# Changing an antibody Fv against Mini-ribonuclease 3

Target, Mini-ribonuclease 3 from Bacillota: MHAKGKLDKRKVLLMDPIVLAFIGDAVYSLFVREKFALSSDFKSGKLSEMSASVVSAKAQARFVDEHPEIFTEEEGDVFRRARNAKKPSRAKHSTVSEYNKSTGFEAVLGYLYLTGDEERLDELLALADE

Starting Fv, numbered sequentially along each chain: VH: QVQLQESGPGLVKPSETLSLTCTVSGFSVSRHSLHWVRQAPGKGLEWLGVIFGRGNTYYNTPFTSRLTISVDTSKNQFSLKLSSVTAADTAVYYCARKASLGGFHWGQGTLVTVSS VL: EIVLTQSPDFQSVTPKEKVTITCRASQSVSFHLHWYQQKPDQSPKLLIKHALLLQSGIPSRFSGSGSGTDFTLTINSLEAEDAATYYCQQSDSRPFTFGQGTKLEIK

Backbone model:
């Protein structure tokens, strides 16, 4: 079960940006896993490996770098808060900068998901899949 | 239906600028990327560079001083200019877009011959 | 820059037989490796994307395997129409690079 309808933007903006990224990670992973599962007959172990390479911090950081000015003002604020937040560790196969950018991107996805902005969320997901 | 079509002159003189256009249909260039790749006759494929819809570019190292890739969003077109050409620049030139989950979908390609 | 080395450079094969072509990367490209078929005077056609995924519209006799540095394209039962040059390509790191190609001919 997930949240139905829109949550108050002000409440979501006050959430811990790392928690927003936690939600966004799941949203992005679901989107990518669905595409792999629907495009092949591989079993879940292989699908998981393939999906991880697409949703990696390195891949997400590259997407952010290649699309300057992609975020609205509100999305940019969310991105910067999450990117700049203290984090307990970094991903094994990425730089600190890549990990921080991926956290920022995922927080934007989490924000859009929780506020119910489905059209904008789908737009960003489609661009990342390009 | 996404389509890519290269166009431009087939013959260019040495030391001049090679200029090509990639006309795109089926998607908006402002939100997507386009790559240029070339293939000298009988040879392999060489990636030249990429432009993203906001105009930022990345070029393969040997071409950084001679290559310009640009986008015209009003015409849904990408362009390639390669200056100071020599016979070594004779090739089929392709524009290409990234497929979902990776790889390229390619245009038809256009042969450019550099000759006096 | 990441160098992709294909093997073999050339292979003459009998219809209905299984064909394998390898691609070795000079460093890990994870799953960001793609395979193309190119027939004379045609543009490359995407066969396999993301190392393992068969592109829509490509016959199921084609398959890809591997990750990291070692990749294989397999044609399980060769058809005459499969005579072409095959290329691998990595998109893990710019500049994107291609293998030198493997030419298949029919005996």
């Amino acid at each position: 079960m997930h949240a139905k309808g829109k949550l108050d933007k002000r409440k979501v903006l006050l959430m811990d940006p790392i928690v927003l990224a936690f939600i966004g990670d799941a949203v992005y992973s679901l989107f990518v896993r669905e595409k792999f599962a629907l495009s092949s007959d591989f079993k879940s172990g292989k699908l998981s490996e393939m999906s991880a390479s697409v949703v990696s911090a390195k891949a997400q950081a590259r997407f952010v770098d290649e699309h300057p000015e992609i975020f609205t003002e509100e999305e940019g604020d969310v991105f910067r808060r999450a990117r700049n937040a203290k984090k307990p560790s970094r991903a094994k196969h990425s730089t600190v900068s890549e990990y921080n950018k991926s956290t920022g991107f995922e927080a934007v996805l989490g924000y859009l998901y929780l506020t119910g902005d489905e059209e904008r969320l789908d737009e960003l997901l489609a661009l990342a899949d390009e | 239906q996404v389509q890519l079509q290269e166009s431009g002159p087939g013959l260019v003189k040495p030391s001049e600028t090679l200029s090509l256009t990639c006309t795109v249909s089926g998607f908006s260039v402002s939100r997507h990327s386009l790559h240029w790749v070339r293939q000298a006759p009988g040879k392999g494929l060489e990636w030249l560079g990429v432009i993203f819809g906001r105009g930022n570019t990345y070029y393969n190292t040997p071409f950084t001083s001679r290559l310009t890739i640009s986008v015209d969003t009003s015409k849904n077109q990408f362009s390639l200019k390669l200056s100071s050409v020599t016979a070594a620049d004779t090739a089929v030139y392709y524009c290409a877009r990234k497929a979902s989950l990776g790889g390229f979908h390619w245009g038809q390609g256009t042969l450019v011959t550099v000759s006096s | 820059e990441i160098v992709l080395t294909q093997s073999p450079d050339f292979q003459s094969v009998t219809p209905k037989e299984k064909v394998t072509i390898t691609c070795r990367a000079s460093q890990s490209v994870s799953f960001h490796l793609h395979w193309y078929q190119q027939k004379p005077d045609q543009s490359p056609k995407l066969l396999i994307k993301h190392a393992l995924l068969l592109q829509s519209g490509i016959p199921s006799r084609f398959s890809g395997s591997g990750s990291g540095t070692d990749f294989t394209l397999t044609i399980n039962s060769l058809e005459a129409e499969d005579a072409a040059t095959y290329y691998c390509q990595q998109s893990d790191s710019r500049p994107f690079t291609f293998g030198q190609g493997t030419k298949l001919e029919i005996k």

All structures and binding effects here are computed, not measured, and may be mistaken.

## Round 1: heavy-chain R31A/S33K/F52P, light-chain R94K

Would these changes to the starting template disrupt binding?

Prediction: Yes, binding is disrupted, and the template stays.

Heavy-chain Ala31 loses arginine's salt bridge to target Glu123. Heavy-chain Pro52 only grazes target His67, whereas phenylalanine lay against Glu66 and His67. Both new lysines pair with target Glu66, and heavy-chain Arg54 takes over the Glu123 bridge, apparently without making up the loss. No single change can be blamed.

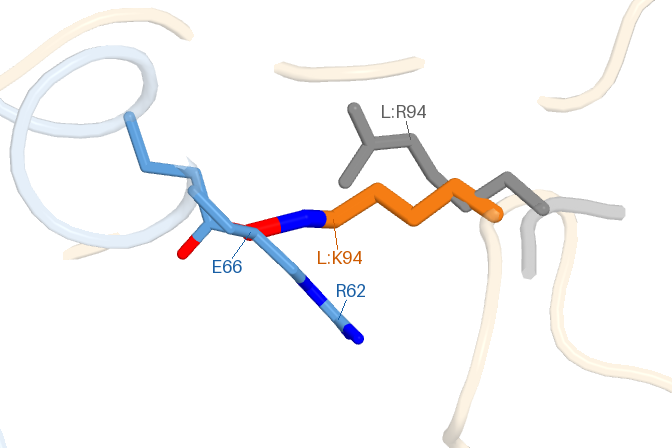
Light-chain R94K, with the old side chain gray, the new one orange, and target Arg62 and Glu66 blue. Throughout, dashed lines are the polar contacts of just the one model drawn; a bond that most other predictions lack is treated as absent in the text.

## Round 2: heavy-chain R31V, light-chain H50L/L53H/R94K

Is this variant a stronger or weaker binder than the template?

Prediction: Much weaker, so it is dropped.

The variant cannot be placed reliably on the target, leaving its contacts unknown. In the template, light-chain His50 and Leu53 cover target Phe36 and Met50, and the histidine hydrogen-bonds to target Ser53 and the Met50 backbone. Leucine cannot make those bonds, while L53H brings polarity to a greasy patch. Either might contribute.

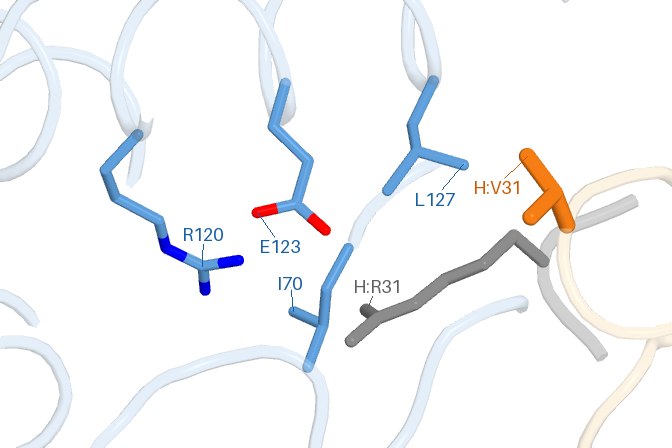
Heavy-chain R31V, laid onto the earlier design's pose, with target Ile70, Arg120, Glu123 and Leu127.

## Round 3: light-chain L52I

Does L52I disrupt the binder's association with the target?

Prediction: Yes, association is disrupted, and leucine stays.

Both side chains rest against target Phe42, Lys46 and Met50, but nearby light-chain His50 loses its hydrogen bond to the Met50 backbone. Isoleucine branches closer to the main chain, which may nudge the loop out of position.

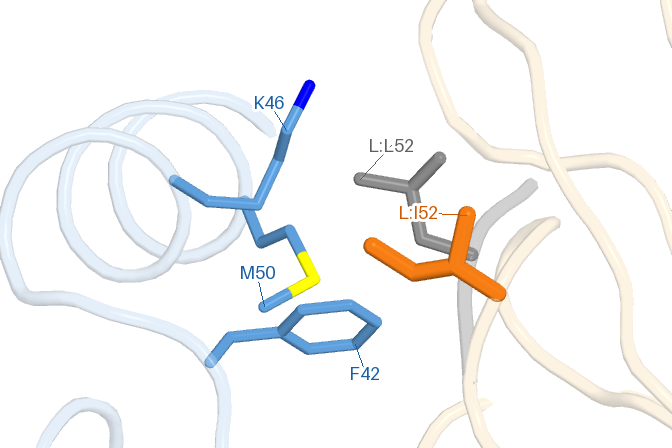
Light-chain L52I with target Phe42, Lys46 and Met50.

## Round 4: light-chain S93D

In what direction, if any, would S93D move binding?

Prediction: It stays about where it is, and the template is unchanged.

Serine only brushes target Lys58 and Arg62, whereas the negative aspartate forms a salt bridge with Arg62. Meanwhile, the backbone of light-chain Ser91 loses its hydrogen bond to that arginine, so gain and loss may cancel.

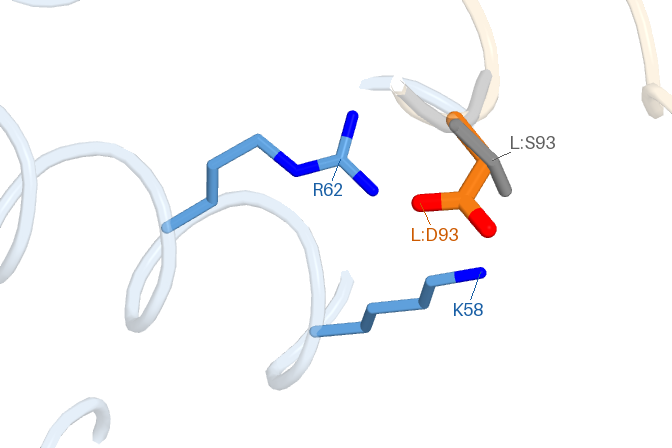
Light-chain S93D with target Lys58 and Arg62.

## Round 5: heavy-chain F52Y/G53V, light-chain L53I/S93D

Do these changes compromise recognition of the target?

Prediction: No, recognition improves, and this variant becomes the template.

Heavy-chain Tyr52 keeps a ring against target Glu66 and His67 and adds a hydrogen bond to Glu66. Heavy-chain Val53 gives target Leu127 a hydrophobic partner where glycine made no lasting contact. Light-chain Ile53 retains target Phe36 and Met50 but loses Phe42, and light-chain Asp93 again pairs with target Arg62. The heavy-chain gains are plausible causes, though neither is isolated.

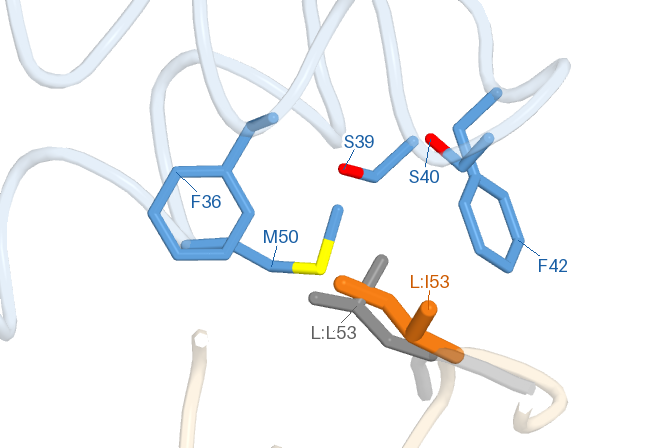
Light-chain L53I with target Phe36, Ser39, Phe42 and Met50.

## Round 6: heavy-chain Y52H, light-chain L52V/I53A/D92W

How should this variant rank against the template in binding?

Prediction: Far below it, so nothing carries forward.

Light-chain Val52 no longer reaches target Lys46, and light-chain Ala53 lets go of target Phe36 and Met50. Heavy-chain His52 keeps tyrosine's packing but loses the hydrogen bond to target Glu66. Light-chain Trp92 adds packing against target Lys58. Uncovering the hydrophobic patch probably accounts for part of the drop.

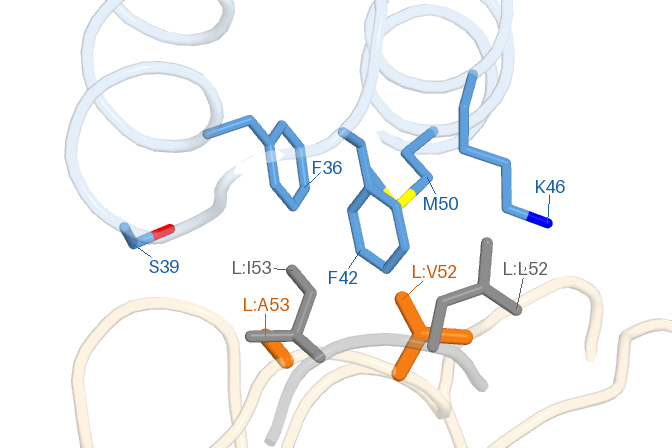
Light-chain L52V/I53A with target Phe36, Phe42, Lys46 and Met50.

## Round 7: heavy-chain Y58R

Would Y58R disrupt binding to the target?

Prediction: No, it enhances binding and joins the template.

Neither tyrosine nor arginine touches the target consistently, so contacts do not explain the gain. Longer-range attraction to the target's acidic residues is one possibility.

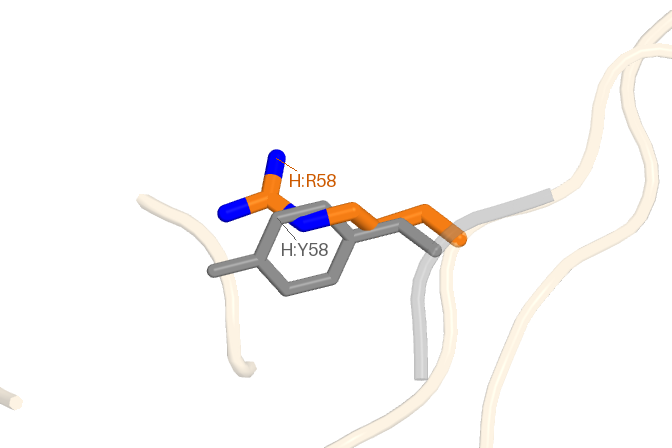
Heavy-chain Y58R, with no target residue close enough to be drawn.

## Round 8: heavy-chain R31F/Y52T/N56D, light-chain F31Y

Does this variant bind more strongly or more weakly than the template?

Prediction: Far more weakly, and the template stands.

No dependable model of this complex emerges, so only the old contacts offer clues. Heavy-chain Thr52 lacks the ring that met target Glu66 and His67. Heavy-chain Asp56 cannot donate a hydrogen bond to the target Glu66 backbone as asparagine can. Light-chain Tyr31 adds a hydroxyl to a ring that lay against target Glu49 and Met50.

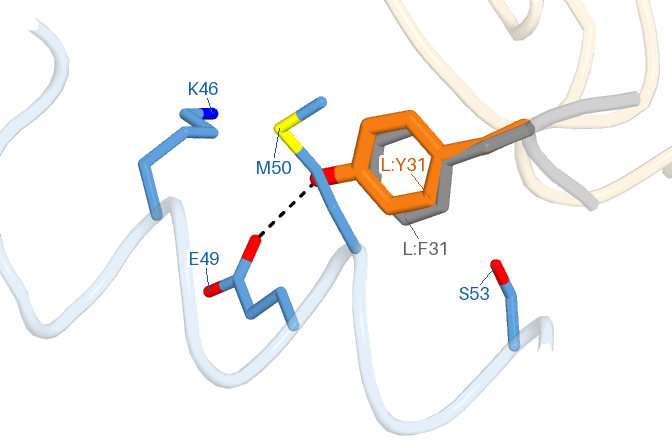
Light-chain F31Y with target Lys46, Glu49, Met50 and Ser53.

## Round 9: heavy-chain Y52N, light-chain F31L/H50I/D93E

Do these changes disrupt association with the target?

Prediction: Yes, severely, and they are discarded.

Heavy-chain Asn52 scarcely reaches target Glu66 and His67. Light-chain Ile50 keeps target Phe36 but loses histidine's hydrogen bonds and its packing against Met50. Light-chain Leu31 trades target Glu49 for Ser53, while light-chain Glu93 preserves the salt bridge to target Arg62. Losing rings and polar bonds on both chains likely loosens the fit.

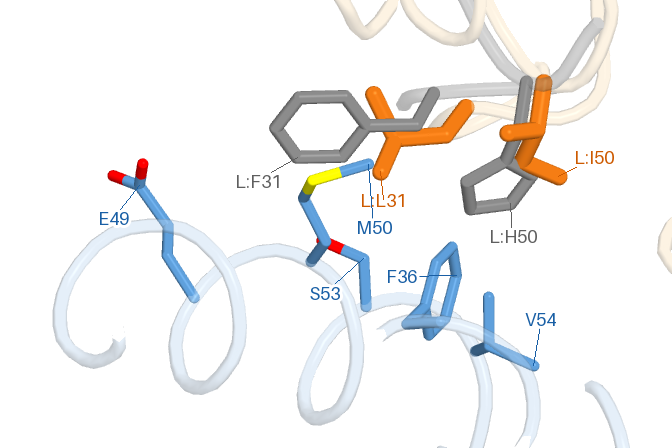
Light-chain H50I/F31L with target Phe36, Glu49, Met50 and Ser53.

## Round 10: heavy-chain L101I, light-chain H50W/D93Y/R94Y

Which way, if any, would these changes move binding?

Prediction: Downward, so the template is kept.

Heavy-chain Ile101 meets target Lys35 and Phe36 as leucine did. Light-chain Trp50 reaches target Val54 but gives up the hydrogen bond to Ser53. The new light-chain tyrosines remove the salt bridges to target Arg62 and Glu66. Added aromatic packing seems not to repay the lost polar contacts.

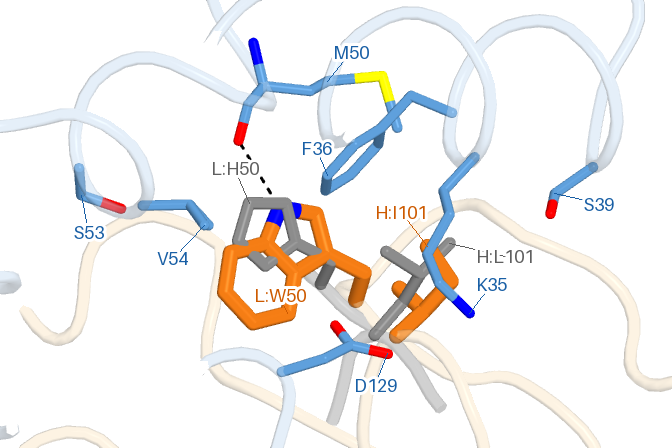
Light-chain H50W and heavy-chain L101I with target Lys35, Phe36, Met50, Ser53 and Val54.

## Round 11: heavy-chain R54L, light-chain L52I/D92I/D93E

Does this combination compromise recognition of the target?

Prediction: Yes, recognition is badly compromised, and the variant is dropped.

Light-chain Ile92 and Glu93 lose the salt bridges to target Lys58 and Arg62, respectively. Heavy-chain Leu54 still meets target Ile70, but heavy-chain Lys98 and Ser100 lose hydrogen bonds to target Glu130 and Asp129. Light-chain Ile52 keeps its neighbours, yet is unfavorable alone in round 3, so several costs may add up.

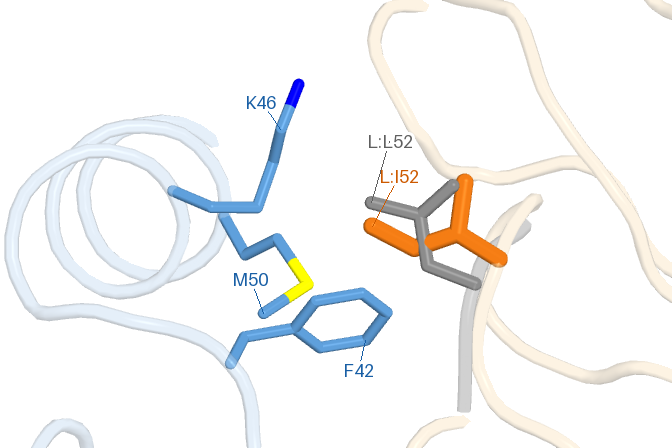
Light-chain L52I beside target Phe42, Lys46 and Met50.

## Round 12: light-chain D93W

Where should the D93W variant rank against the template in binding?

Prediction: Below it, so aspartate stays.

Tryptophan lies against target Arg62 instead of pairing with its charge, and light-chain Asp92 loses its salt bridge to target Lys58. Since serine and aspartate perform about equally in round 4, the cost may come from bulk disturbing the loop more than from the missing charge.

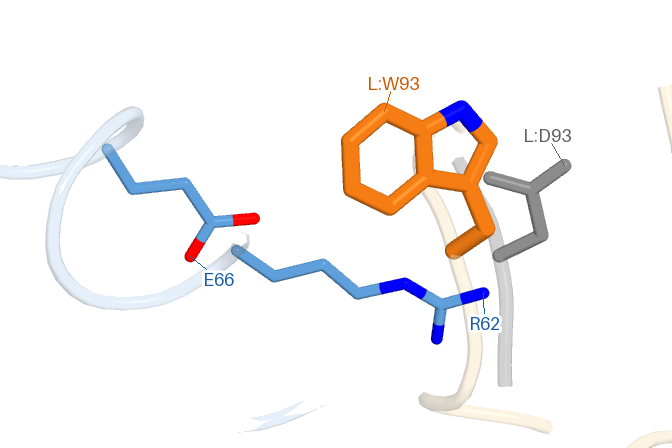
Light-chain D93W with target Arg62 and Glu66.

## Round 13: heavy-chain R31K/R54K/K98L, light-chain H32F

Would these changes disrupt binding to the target?

Prediction: No, they enhance binding, giving a new template.

Light-chain Phe32 trades a hydrogen bond to the target Ser53 backbone for hydrophobic contact with Val54. Heavy-chain Lys54 adds target Glu69 to its Ile70 contact and avoids arginine's closeness to the positive target Arg120. Heavy-chain Leu98 stays against target Glu130 without lysine's hydrogen bond, while the heavy-chain Leu101 backbone gains hydrogen bonding to target Asp129. Heavy-chain Lys31 remains peripheral. Better packing and less repulsion may both help, but the credit belongs to the set.

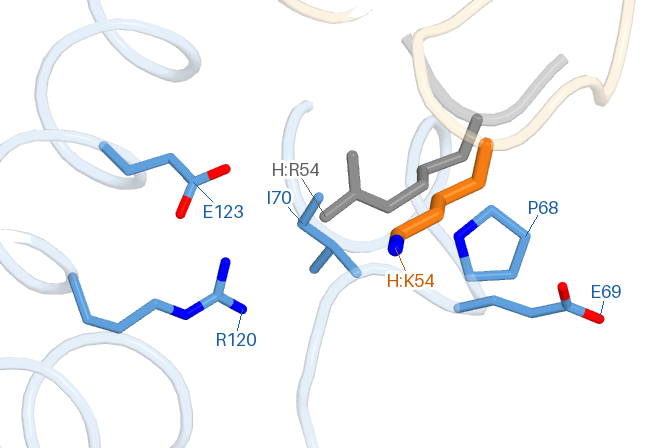
Heavy-chain R54K with target Glu69, Ile70, Arg120 and Glu123.

## Round 14: heavy-chain K54G

Is the K54G variant a stronger or weaker binder than the template?

Prediction: Neither, it is about on par, and lysine stays.

Glycine gives up the packing against target Glu69 and Ile70, and heavy-chain Leu101 loses some hydrogen bonding to target Asp129. Those contacts appear dispensable, or glycine's flexibility offsets their loss.

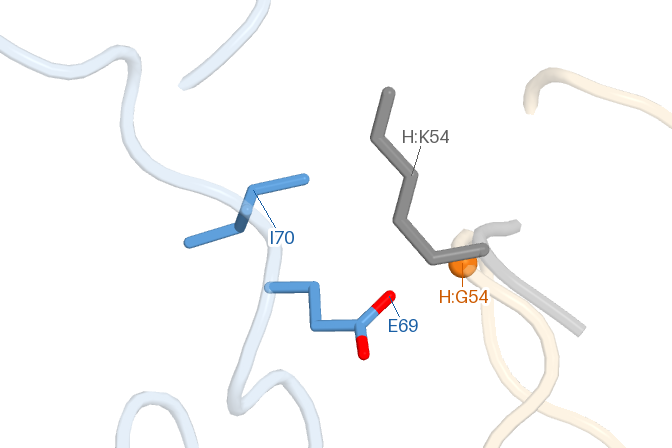
Heavy-chain K54G with target Glu69 and Ile70.

## Round 15: light-chain I53L

Does I53L disrupt the binder's association with the target?

Prediction: No, association is essentially unaffected, and the template keeps isoleucine.

In this template, isoleucine sits against target Phe36 and Ser39, while leucine covers Phe36, Phe42 and Met50. Either hydrophobic shape seems adequate, perhaps because both reach Phe36.

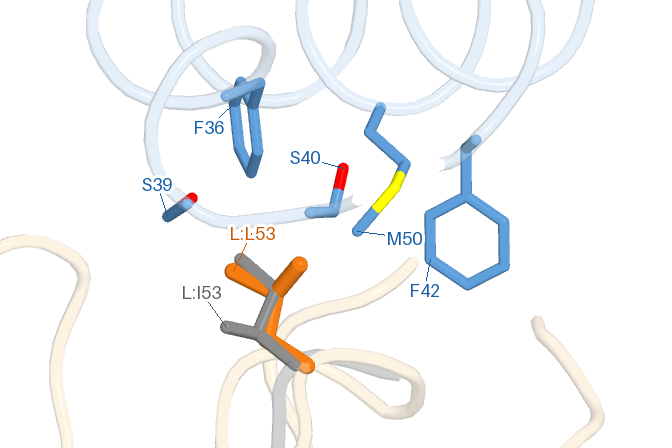
Light-chain I53L with target Phe36, Ser39, Phe42 and Met50.

## The resulting design and what the target wants

The best design comes from round 13 and is predicted to bind far better than the start, with a confidently modelled interface. It carries heavy-chain R31K/F52Y/G53V/R54K/Y58R/K98L and light-chain H32F/L53I/S93D.

Final sequence: VH: QVQLQESGPGLVKPSETLSLTCTVSGFSVSKHSLHWVRQAPGKGLEWLGVIYVKGNTRYNTPFTSRLTISVDTSKNQFSLKLSSVTAADTAVYYCARLASLGGFHWGQGTLVTVSS VL: EIVLTQSPDFQSVTPKEKVTITCRASQSVSFFLHWYQQKPDQSPKLLIKHALILQSGIPSRFSGSGSGTDFTLTINSLEAEDAATYYCQQSDDRPFTFGQGTKLEIK

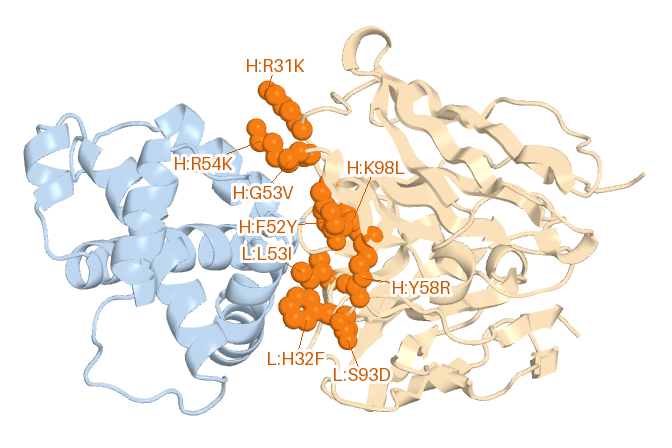
The final complex, with the target pale blue, the binder pale orange, and side chains that differ from the start as orange spheres.

On the light chain, the predictions favor hydrophobic cover for target Phe36, Phe42, Met50 and Val54. That means phenylalanines at binder positions 31 and 32, leucine at 52, leucine or isoleucine at 53, and a histidine at 50 that also hydrogen-bonds to target Ser53. Facing target Arg62 and Glu66, they favor light-chain Asp92 and Arg94, with a small polar residue between them.

On the heavy chain, they favor Tyr52 against target Glu66 and His67, Val53 against target Leu127, and Arg58 despite its lack of steady contact. Heavy-chain His32, Ser33, Leu98, Ser100 and Leu101 hold the target's terminal Asp129 and Glu130, while heavy-chain position 54 can do without a side chain.

Light-chain L52I and D93W are each disfavored alone. With evidence only from combined changes, the predictions also argue against shrinking heavy-chain 52 or light-chain 52 and 53, replacing light-chain His50, and stripping the charges from light-chain 92 to 94.